# Reading a binder's interface, one substitution at a time

The target is a putative N-acetylmannosamine-6-phosphate 2-epimerase from Bacillota.

Target sequence: MTSKQETVLNQIKNGLIVSCQAREGWAMRGSDIMAAFAKAAEEGGAVGIRANGEEDIRAISRKVKLPIIGICKIWDQDKRVFITPDFESAKKVIEAGASIVALDGTKRERPNGETLTSIIQGIHKNYPDILVMADISTFEEGVYASDCGADIVSTTLCGYTPQTSHINGFSYELVEQLVRHLAKPIIAEGRIHTKEEALKILELGCHSIVVGTAITRPEIITSWYVEELKKGKASPTA

Starting binder, a minibinder of 80 residues: DLEELEEELEELFEEYFENIKEYVDFVDGDMGEKFNKAFEDFREAAKEFKEEKGFDPEDFKKLFEKYLEEFLAILFELEN

Computed backbone of the complex, before any changes:
């Protein structure tokens, strides 16, 4: 591990990473808006940012001094892997300013004969100071991705693969297994909605926590209040 | 029992779709179209599967998992 890689890992340890992402058509779409969210997160004490795509990463990098976990989502109906599916997509986000590149860490087939191992080896060879984070759904995928050379294992895809589709909400059990059995840093991400949940998960021994929707999706947060208020048909006196 | 399993799987899939349908009605652009297309394709494939032969749990599982993977990828993108 290089001294720059160690510096980045130490910077994010025990801290909150805020995911700043908006899809085309969402109210918050725009690289200037993502950079504003990242600045607000920095002011709030976040230790890192997760972001999608060259434009957002570049805008965030100009606005904050935090390490950036970069992904490159490539949505294609015929592909099974869409989070940084190949070396070229990893290259784009690294060169835009990411200190960590996150990618799909599952066994699902990647395009053009590339493998998880070949992509990770290519990143480490061409960008030796960059950390590679594997987004996985199961403990077995965490072991696999670590064996392929991932520097960090993250729970991001748990609940979003056929073998985990039965899991409702965040899986504390997955984090416990990963922390107990892997020597790599574990980052907990996905379906973390409250500060109480975030603390409980950190106490399981993961390295860092990533929160997205509960911080950077005000349209979704608004809907939580709206849905809760529908339960009150009569005005309470208090 | 194979008939009971088939019914439970179909109900689970329909409930899963209905639970996220309101997101789809909210979503515009490519993802909403891809979601609706994947659902229609599954429904057509399931009808053909039933009409051609009796229920085979292993073959139905493969069909279900193919479309479930597509749904989960769409759901991930909408939520993350």
């Amino acid at each position: 591990m290089t001294s720059k890689q160690e510096t980045v890992l130490n910077q994010i340890k025990n801290g909150l990473i805020v995911s700043c992402q908006a899809r085309e058509g969402w109210a918050m779409r725009g690289s200037d808006i993502m950079a504003a969210f990242a600045k607000a997160a920095e002011e709030g004490g976040a230790v890192g940012i997760r972001a999608n795509g060259e434009e957002d990463i570049r805008a965030i990098s100009r606005k904050v001094k935090l390490p950036i976990i970069g992904i490159c989502k490539i949505w294609d109906q015929d592909k099974r892997v869409f989070i940084t599916p190949d070396f070229e997509s990893a290259k784009k986000v690294i060169e835009a300013g990411a200190s960590i590149v996150a990618l799909d860490g599952t066994k699902r087939e990647r395009p053009n004969g590339e493998t998880l191992t070949s992509i990770i080896q290519g990143i480490h060879k061409n960008y030796p100071d960059i950390l590679v984070m594997a987004d996985i759904s199961t403990f077995e995928e965490g072991v696999y991705a670590s064996d392929c050379g991932a520097d960090i294992v993250s729970t991001t895809l748990c609940g979003y693969t056929p073998q985990t589709s039965h899991i409702n909400g965040f899986s504390y059990e997955l984090v416990e297994q990963l922390v107990r059995h892997l020597a790599k840093p574990i980052i907990a991400e996905g379906r973390i909605h409250t500060k109480e949940e975030a603390l409980k998960i950190l106490e399981l021994g993961c390295h860092s926590i990533v929160v997205g929707t509960a911080i950077t999706r005000p349209e979704i947060i608004t809907s939580w209040y709206v849905e809760e208020l529908k339960k009150g048909k009569a005005s309470p006196t208090a | 029992d194979l008939e009971e399993l088939e019914e439970e799987l179909e109900e689970l899939f329909e409930e899963y779709f209905e639970n996220i349908k309101e997101y789809v009605d909210f979503v515009d652009g490519d993802m909403g179209e891809k979601f609706n297309k994947a659902f229609e394709d599954f429904r057509e494939a399931a009808k053909e599967f039933k009409e051609e032969k009796g229920f085979d749990p292993e073959d139905f599982k493969k069909l279900f998992e193919k479309y479930l993977e597509e749904f989960l990828a769409i759901l991930f993108e909408l939520e993350n």

Every structure and outcome below is computed rather than measured, so any of these predicted binding effects could be mistaken.

## Round 1: E69Q + E79K

With E69Q + E79K in place, the binder was predicted to underperform the baseline, which here was the starting design. Both positions lie on the binder's helix 3. E69 had formed a salt bridge with the target's R80 while resting against P162; Q69 kept only the P162 contact. E79 had hydrogen-bonded to Y160 and lain against it, and K79 lost both interactions, though its backbone still bonded to T213. A new salt bridge between the binder's D30 and the target's R23 did not make up the difference. Glutamine carries no charge to pair with R80, which probably hurt, but the two changes can't be separated. The starting design stayed the baseline.

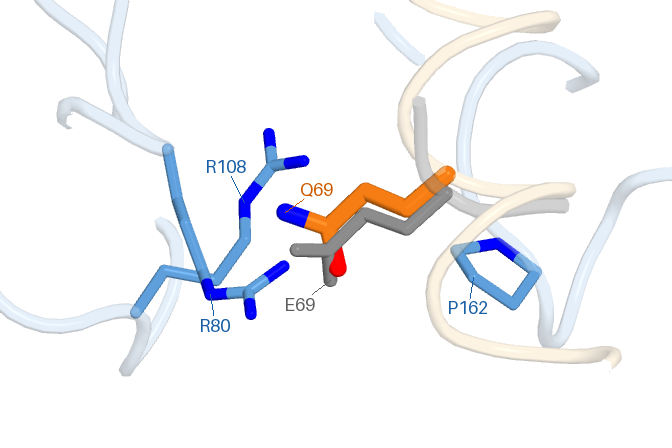
Close-up of E69Q, with the old side chain in gray, the new one in orange and the target's R80, R108 and P162 in blue. Only one of the repeated predictions is pictured each time, with dashes for its possible hydrogen bonds; only those that persist from model to model count as bonds in the text.

## Round 2: L78V

Note re L78V: it was predicted to leave affinity for the target about where it was. L78, near the end of helix 3, had only marginal contact with the target's W26 and R217. V78 made a backbone hydrogen bond to R217, and D30 again gained a salt bridge with R23. Valine is smaller than leucine but just as greasy, so a position with so little side-chain contact probably had little to lose. The starting design remained the baseline.

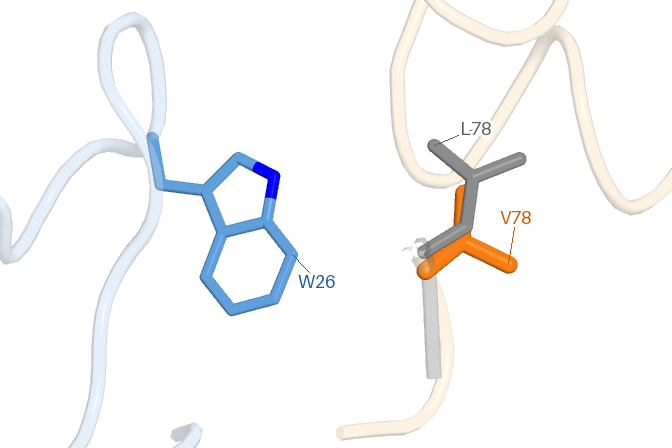
Close-up of L78V beside the target's W26.

## Round 3: K34A + E77Q

Under K34A + E77Q, affinity for the target was predicted to hold roughly steady. K34, on helix 2, had lain against the target's W75; A34 was too short to keep any lasting contact. On helix 3, E77 had formed salt bridges with R23 and K73, and Q77 gave up both, resting against W75 instead. Losing two salt bridges at no predicted cost suggests that they mattered less than they appeared to, although opposite effects from the two substitutions could have cancelled out. The baseline did not change.

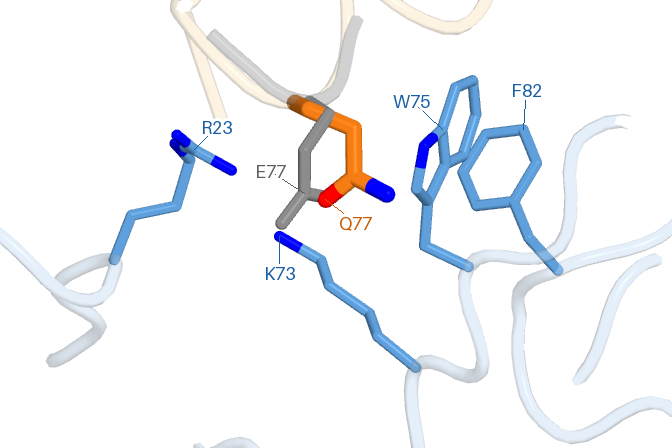
Close-up of E77Q, with the target's R23, K73, W75 and F82.

## Round 4: E79D + L78Q

The E79D + L78Q variant was predicted to show weaker binding than the baseline, still the starting design. D79 kept everything E79 had: the hydrogen bond and contact with the target's Y160, and the backbone bond to T213. Q78 exchanged leucine's marginal contacts for a backbone hydrogen bond to R217. Elsewhere, the binder's K34 came close to the target's R23, setting two positive charges near each other. That repulsion may have contributed, but the contacts don't settle which substitution was responsible. Neither was carried forward.

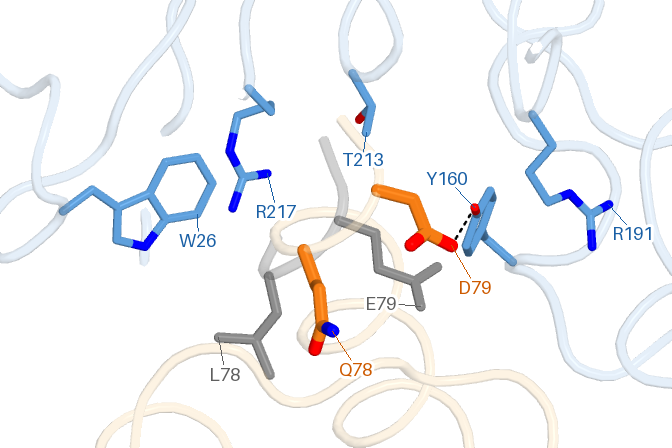
Close-up of E79D and L78Q, with the target's W26, Y160, R191, T213 and R217.

## Round 5: I20Y

With I20Y in place, the binder was predicted to outperform the baseline. Position 20 is on helix 1, and neither the isoleucine nor the tyrosine had any lasting contact with the target. Two things changed elsewhere: the binder's E65 came to rest against P162, and K34 again sat close to the like-charged R23. The first might help and the second should not, so the contacts leave the gain largely unexplained. It is a useful reminder that a residue away from the interface can still alter a prediction. I20Y was carried forward into a new baseline.

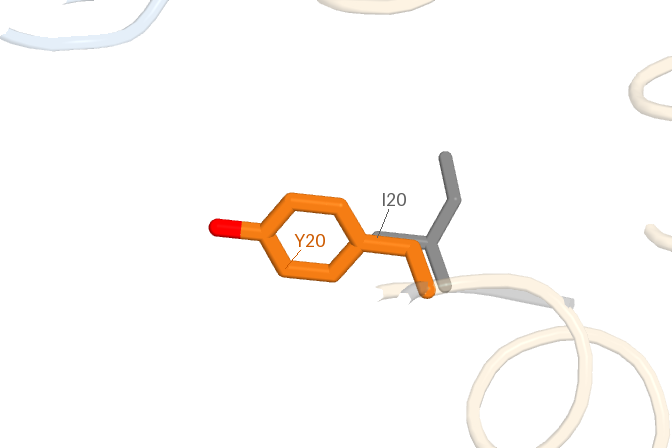
Close-up of I20Y, where no target residue is close enough to be drawn.

## Round 6: A73V

Note re A73V: it was predicted to weaken affinity for the target. A73 sits mid-interface on helix 3, against the target's W75 and F82, and V73 touched the same two residues. The one recorded loss was at a distance, where E65 no longer rested against P162. Valine added greasy bulk without adding a new partner, but the contacts don't show why that should cost anything. The I20Y design stayed the baseline.

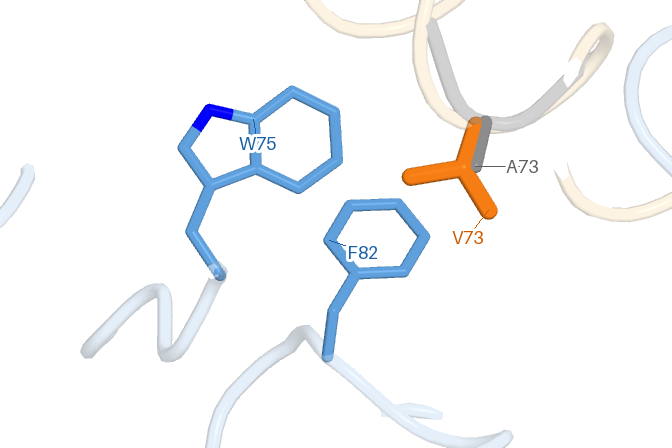
Close-up of A73V, with the target's W75 and F82.

## Round 7: E77M + L78V

Under E77M + L78V, affinity for the target was predicted to go up. In this baseline E77 formed salt bridges with the target's R23 and K73 and also touched W75. M77 gave up the salt bridges and R23, kept K73 and W75, and added F82. V78 retained the backbone hydrogen bond to R217 that L78 already had. K34 no longer crowded R23, while E65 lost P162. A long, greasy methionine plausibly suits the aromatic rings of W75 and F82. L78V had been neutral alone in an earlier background, which points towards E77M without proving it. Both substitutions joined the baseline.

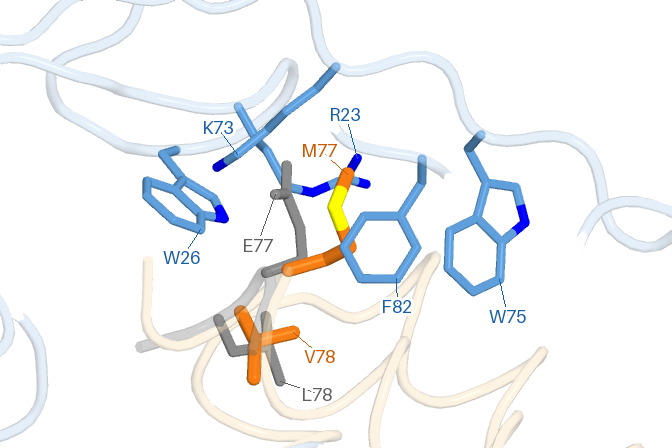
Close-up of E77M and L78V, with the target's R23, W26, K73, W75 and F82.

## Round 8: M31W + F76S

The M31W + F76S variant was predicted to show far weaker binding than the baseline. F76, on helix 3, had filled a largely greasy site made by the target's F82, I83, T156, L157 and Y160. S76 reached only F82 and Y160, while its backbone bonded to K73. On helix 2, W31 kept M31's contact with W75 but lost R23, and the binder's D28 and D30 both lost their salt bridges with R23. Serine is small and polar, a poor substitute for a large aromatic ring, so F76S probably did much of the damage, though M31W may have shared in it. Neither was kept.

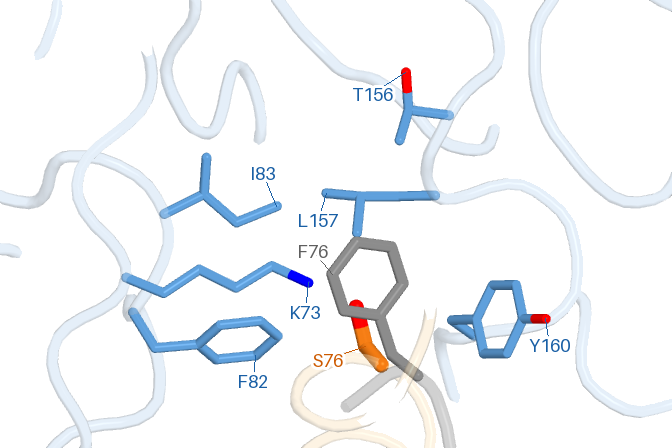
Close-up of F76S, with the target's K73, F82, I83, T156, L157 and Y160.

## Round 9: M31L + E70K

With M31L + E70K in place, the binder was predicted to outperform the baseline. L31 touched the same target residues as M31, namely R23 and W75. E70, on helix 3, had only skimmed W75, and K70 was no more engaged with Q77. Around them, E65 regained P162, A73 lost W75 and M77 lost K73. These mixed shifts don't explain the gain, and the pair can't be split. Both substitutions were carried forward.

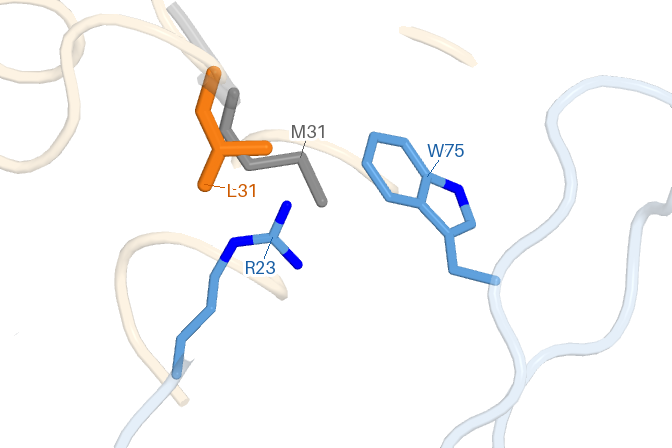
Close-up of M31L, with the target's R23 and W75.

## Round 10: L72M + F76E

Note re L72M + F76E: together they were predicted to weaken affinity for the target severely. L72, on helix 3, had rested against the target's Y160, T161, P162 and S165, while F76 occupied its site around F82, I83, T156, L157 and Y160. With both replaced, the model no longer settled on a trustworthy placement, so there are no new contacts to interpret. Putting a charged glutamate where an aromatic ring had been buried among greasy residues is the likelier cause, but L72M was not tested alone. The baseline stood.

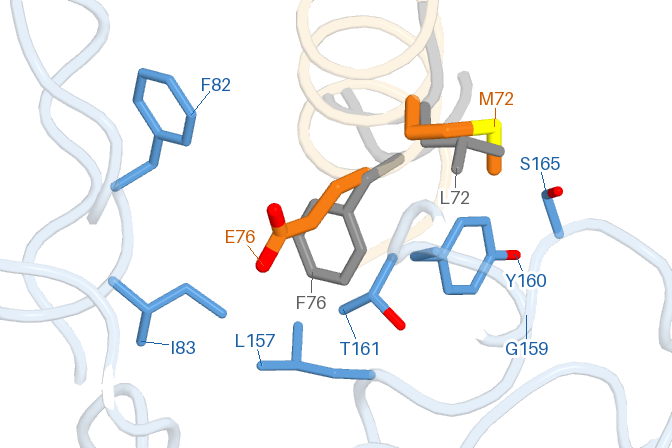
Close-up of F76E and L72M, with the target's F82, I83, L157, G159, Y160, T161 and S165.

## Round 11: L72W

Under L72W, affinity for the target was predicted to go down. W72 touched the same four target residues as L72. Its neighbors shifted, however: the binder's Y16 no longer rested against S165, though it still hydrogen-bonded to that residue, and F26 lost S223. E69 gained contacts with R80 and R108. Tryptophan is much larger than leucine, so it may have fitted only by displacing other parts of the binder. L72 was retained.

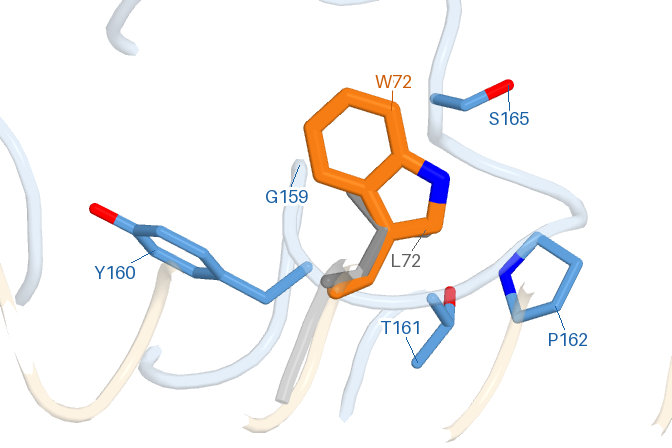
Close-up of L72W, with the target's G159, Y160, T161, P162 and S165.

## Round 12: Y16S + L75G

The Y16S + L75G variant was predicted to show far weaker binding than the baseline. Y16, on helix 1, had touched the target's S165 and hydrogen-bonded to its backbone; S16 had no lasting contact. L75, on helix 3, had lain against Y160, and G75 could hardly reach it. Further losses included L31's contact with W75 and E79's salt bridge with R191. Glycine has no side chain to offer and tends to loosen helices, a plausible double cost, but Y16S may have contributed as well. The baseline was unchanged.

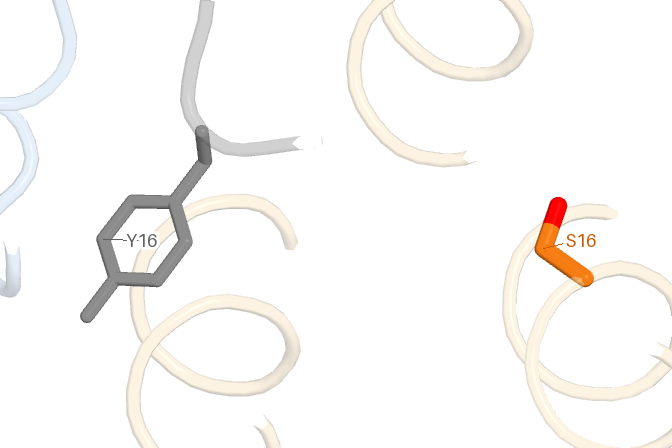
Close-up of Y16S, with the old binder laid onto the new pose and no target residue close enough to be drawn.

## Round 13: L75I + M77I

With L75I + M77I in place, the binder was predicted to roughly match the baseline. I75 kept L75's contact with the target's Y160. I77 held on to W75 but exchanged F82 for R23. All of these side chains are greasy and similar in size, which probably explains why little changed. The baseline kept L75 and M77.

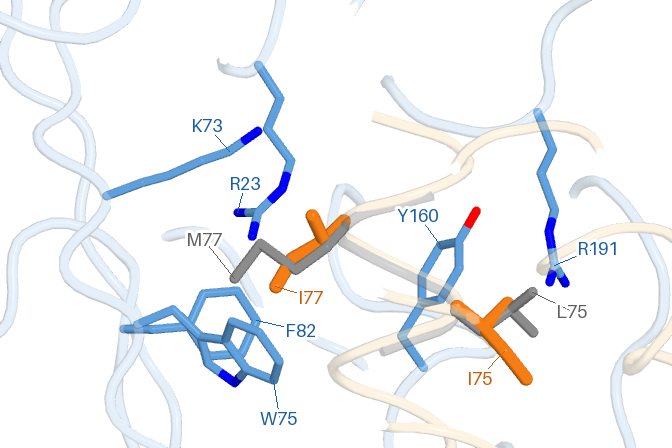
Close-up of M77I and L75I, with the target's R23, K73, W75, F82, Y160 and R191.

## Round 14: A38V + A73Q

Note re A38V + A73Q: the pair was predicted to improve affinity for the target. A73 had been touching only F82. Q73 touched both F82 and W75, hydrogen-bonded to W75, and used its side chain to bond to the backbone of K79. On helix 2, V38 came only marginally near Q77, where A38 had made no lasting contact. The binder's K70 also gained a salt bridge with D78. Glutamine's polar, longer side chain offers hydrogen bonds that alanine and valine cannot, a likely advantage here, though A38V was never tested separately. Both were carried forward.

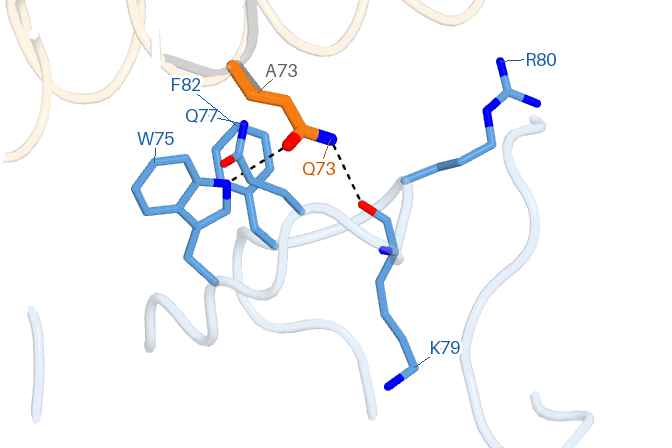
Close-up of A73Q, with the target's W75, Q77, K79, R80 and F82.

## Round 15: Y16K + E69D

Under Y16K + E69D, affinity for the target was predicted to drop sharply. D69 kept E69's salt bridges with the target's R80 and R108 and its contact with P162. K16 even gained a hydrogen bond to the backbone of S165, which Y16 had only just met. The losses were elsewhere: L31 and Q73 both came away from W75, and K70 lost its salt bridge with D78. Nothing at the two altered positions explains so large a fall. The previous baseline stood.

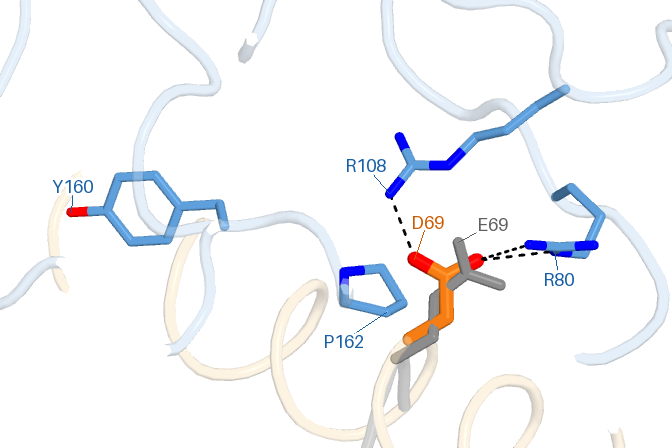
Close-up of E69D, with the target's R80, R108, Y160 and P162.

## The final design

The overall best was the round 14 design, which carries I20Y, M31L, A38V, E70K, A73Q, E77M and L78V. It was predicted to bind far better than the starting design.

Final binder: DLEELEEELEELFEEYFENYKEYVDFVDGDLGEKFNKVFEDFREAAKEFKEEKGFDPEDFKKLFEKYLEKFLQILFMVEN

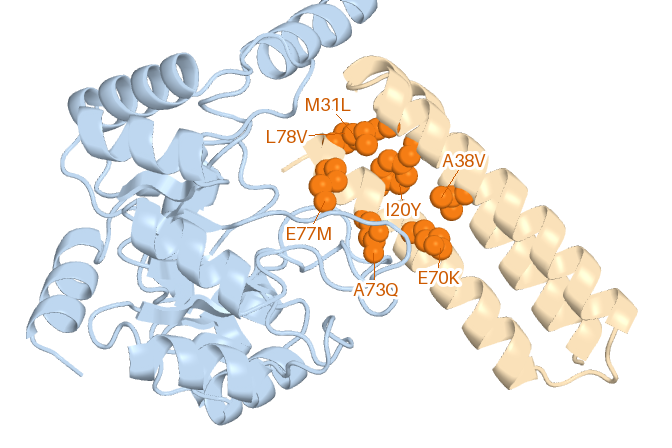
The whole final complex, with the target in pale blue, the binder in pale orange and the side chains that differ from the start shown as orange spheres.

## What this target wants from a binder

The predictions favor a helix 3 that carries most of the interface. At its center, F76 fills the site around the target's F82, I83, T156, L157 and Y160. They favor keeping a large aromatic there: serine and glutamate each appeared in pairs that fared far worse. L72 suits the patch from Y160 to S165, where tryptophan alone was worse. At 75, leucine or isoleucine looks acceptable, while glycine is best avoided.

Around W75 and F82, the predictions favor methionine at 77 and glutamine at 73, where valine alone was worse. Leucine at 31 also belongs to the better design, and tryptophan there is a risk. Each of these favored residues arrived with a partner, so its own share is uncertain.

At the charged edges, glutamate is the safest choice at 69, facing R80 and R108, and at 79, facing Y160 and R191; every replacement tried came in a pair that lost ground. Lysine at 70 can meet D78. Charge is not always worth keeping, though, since E77 gave up its salt bridges without a predicted penalty.

Finally, helix 1 deserves care. I20Y was predicted to help without touching the target, and both pairs that replaced Y16 fared far worse, for reasons the contacts only partly reveal.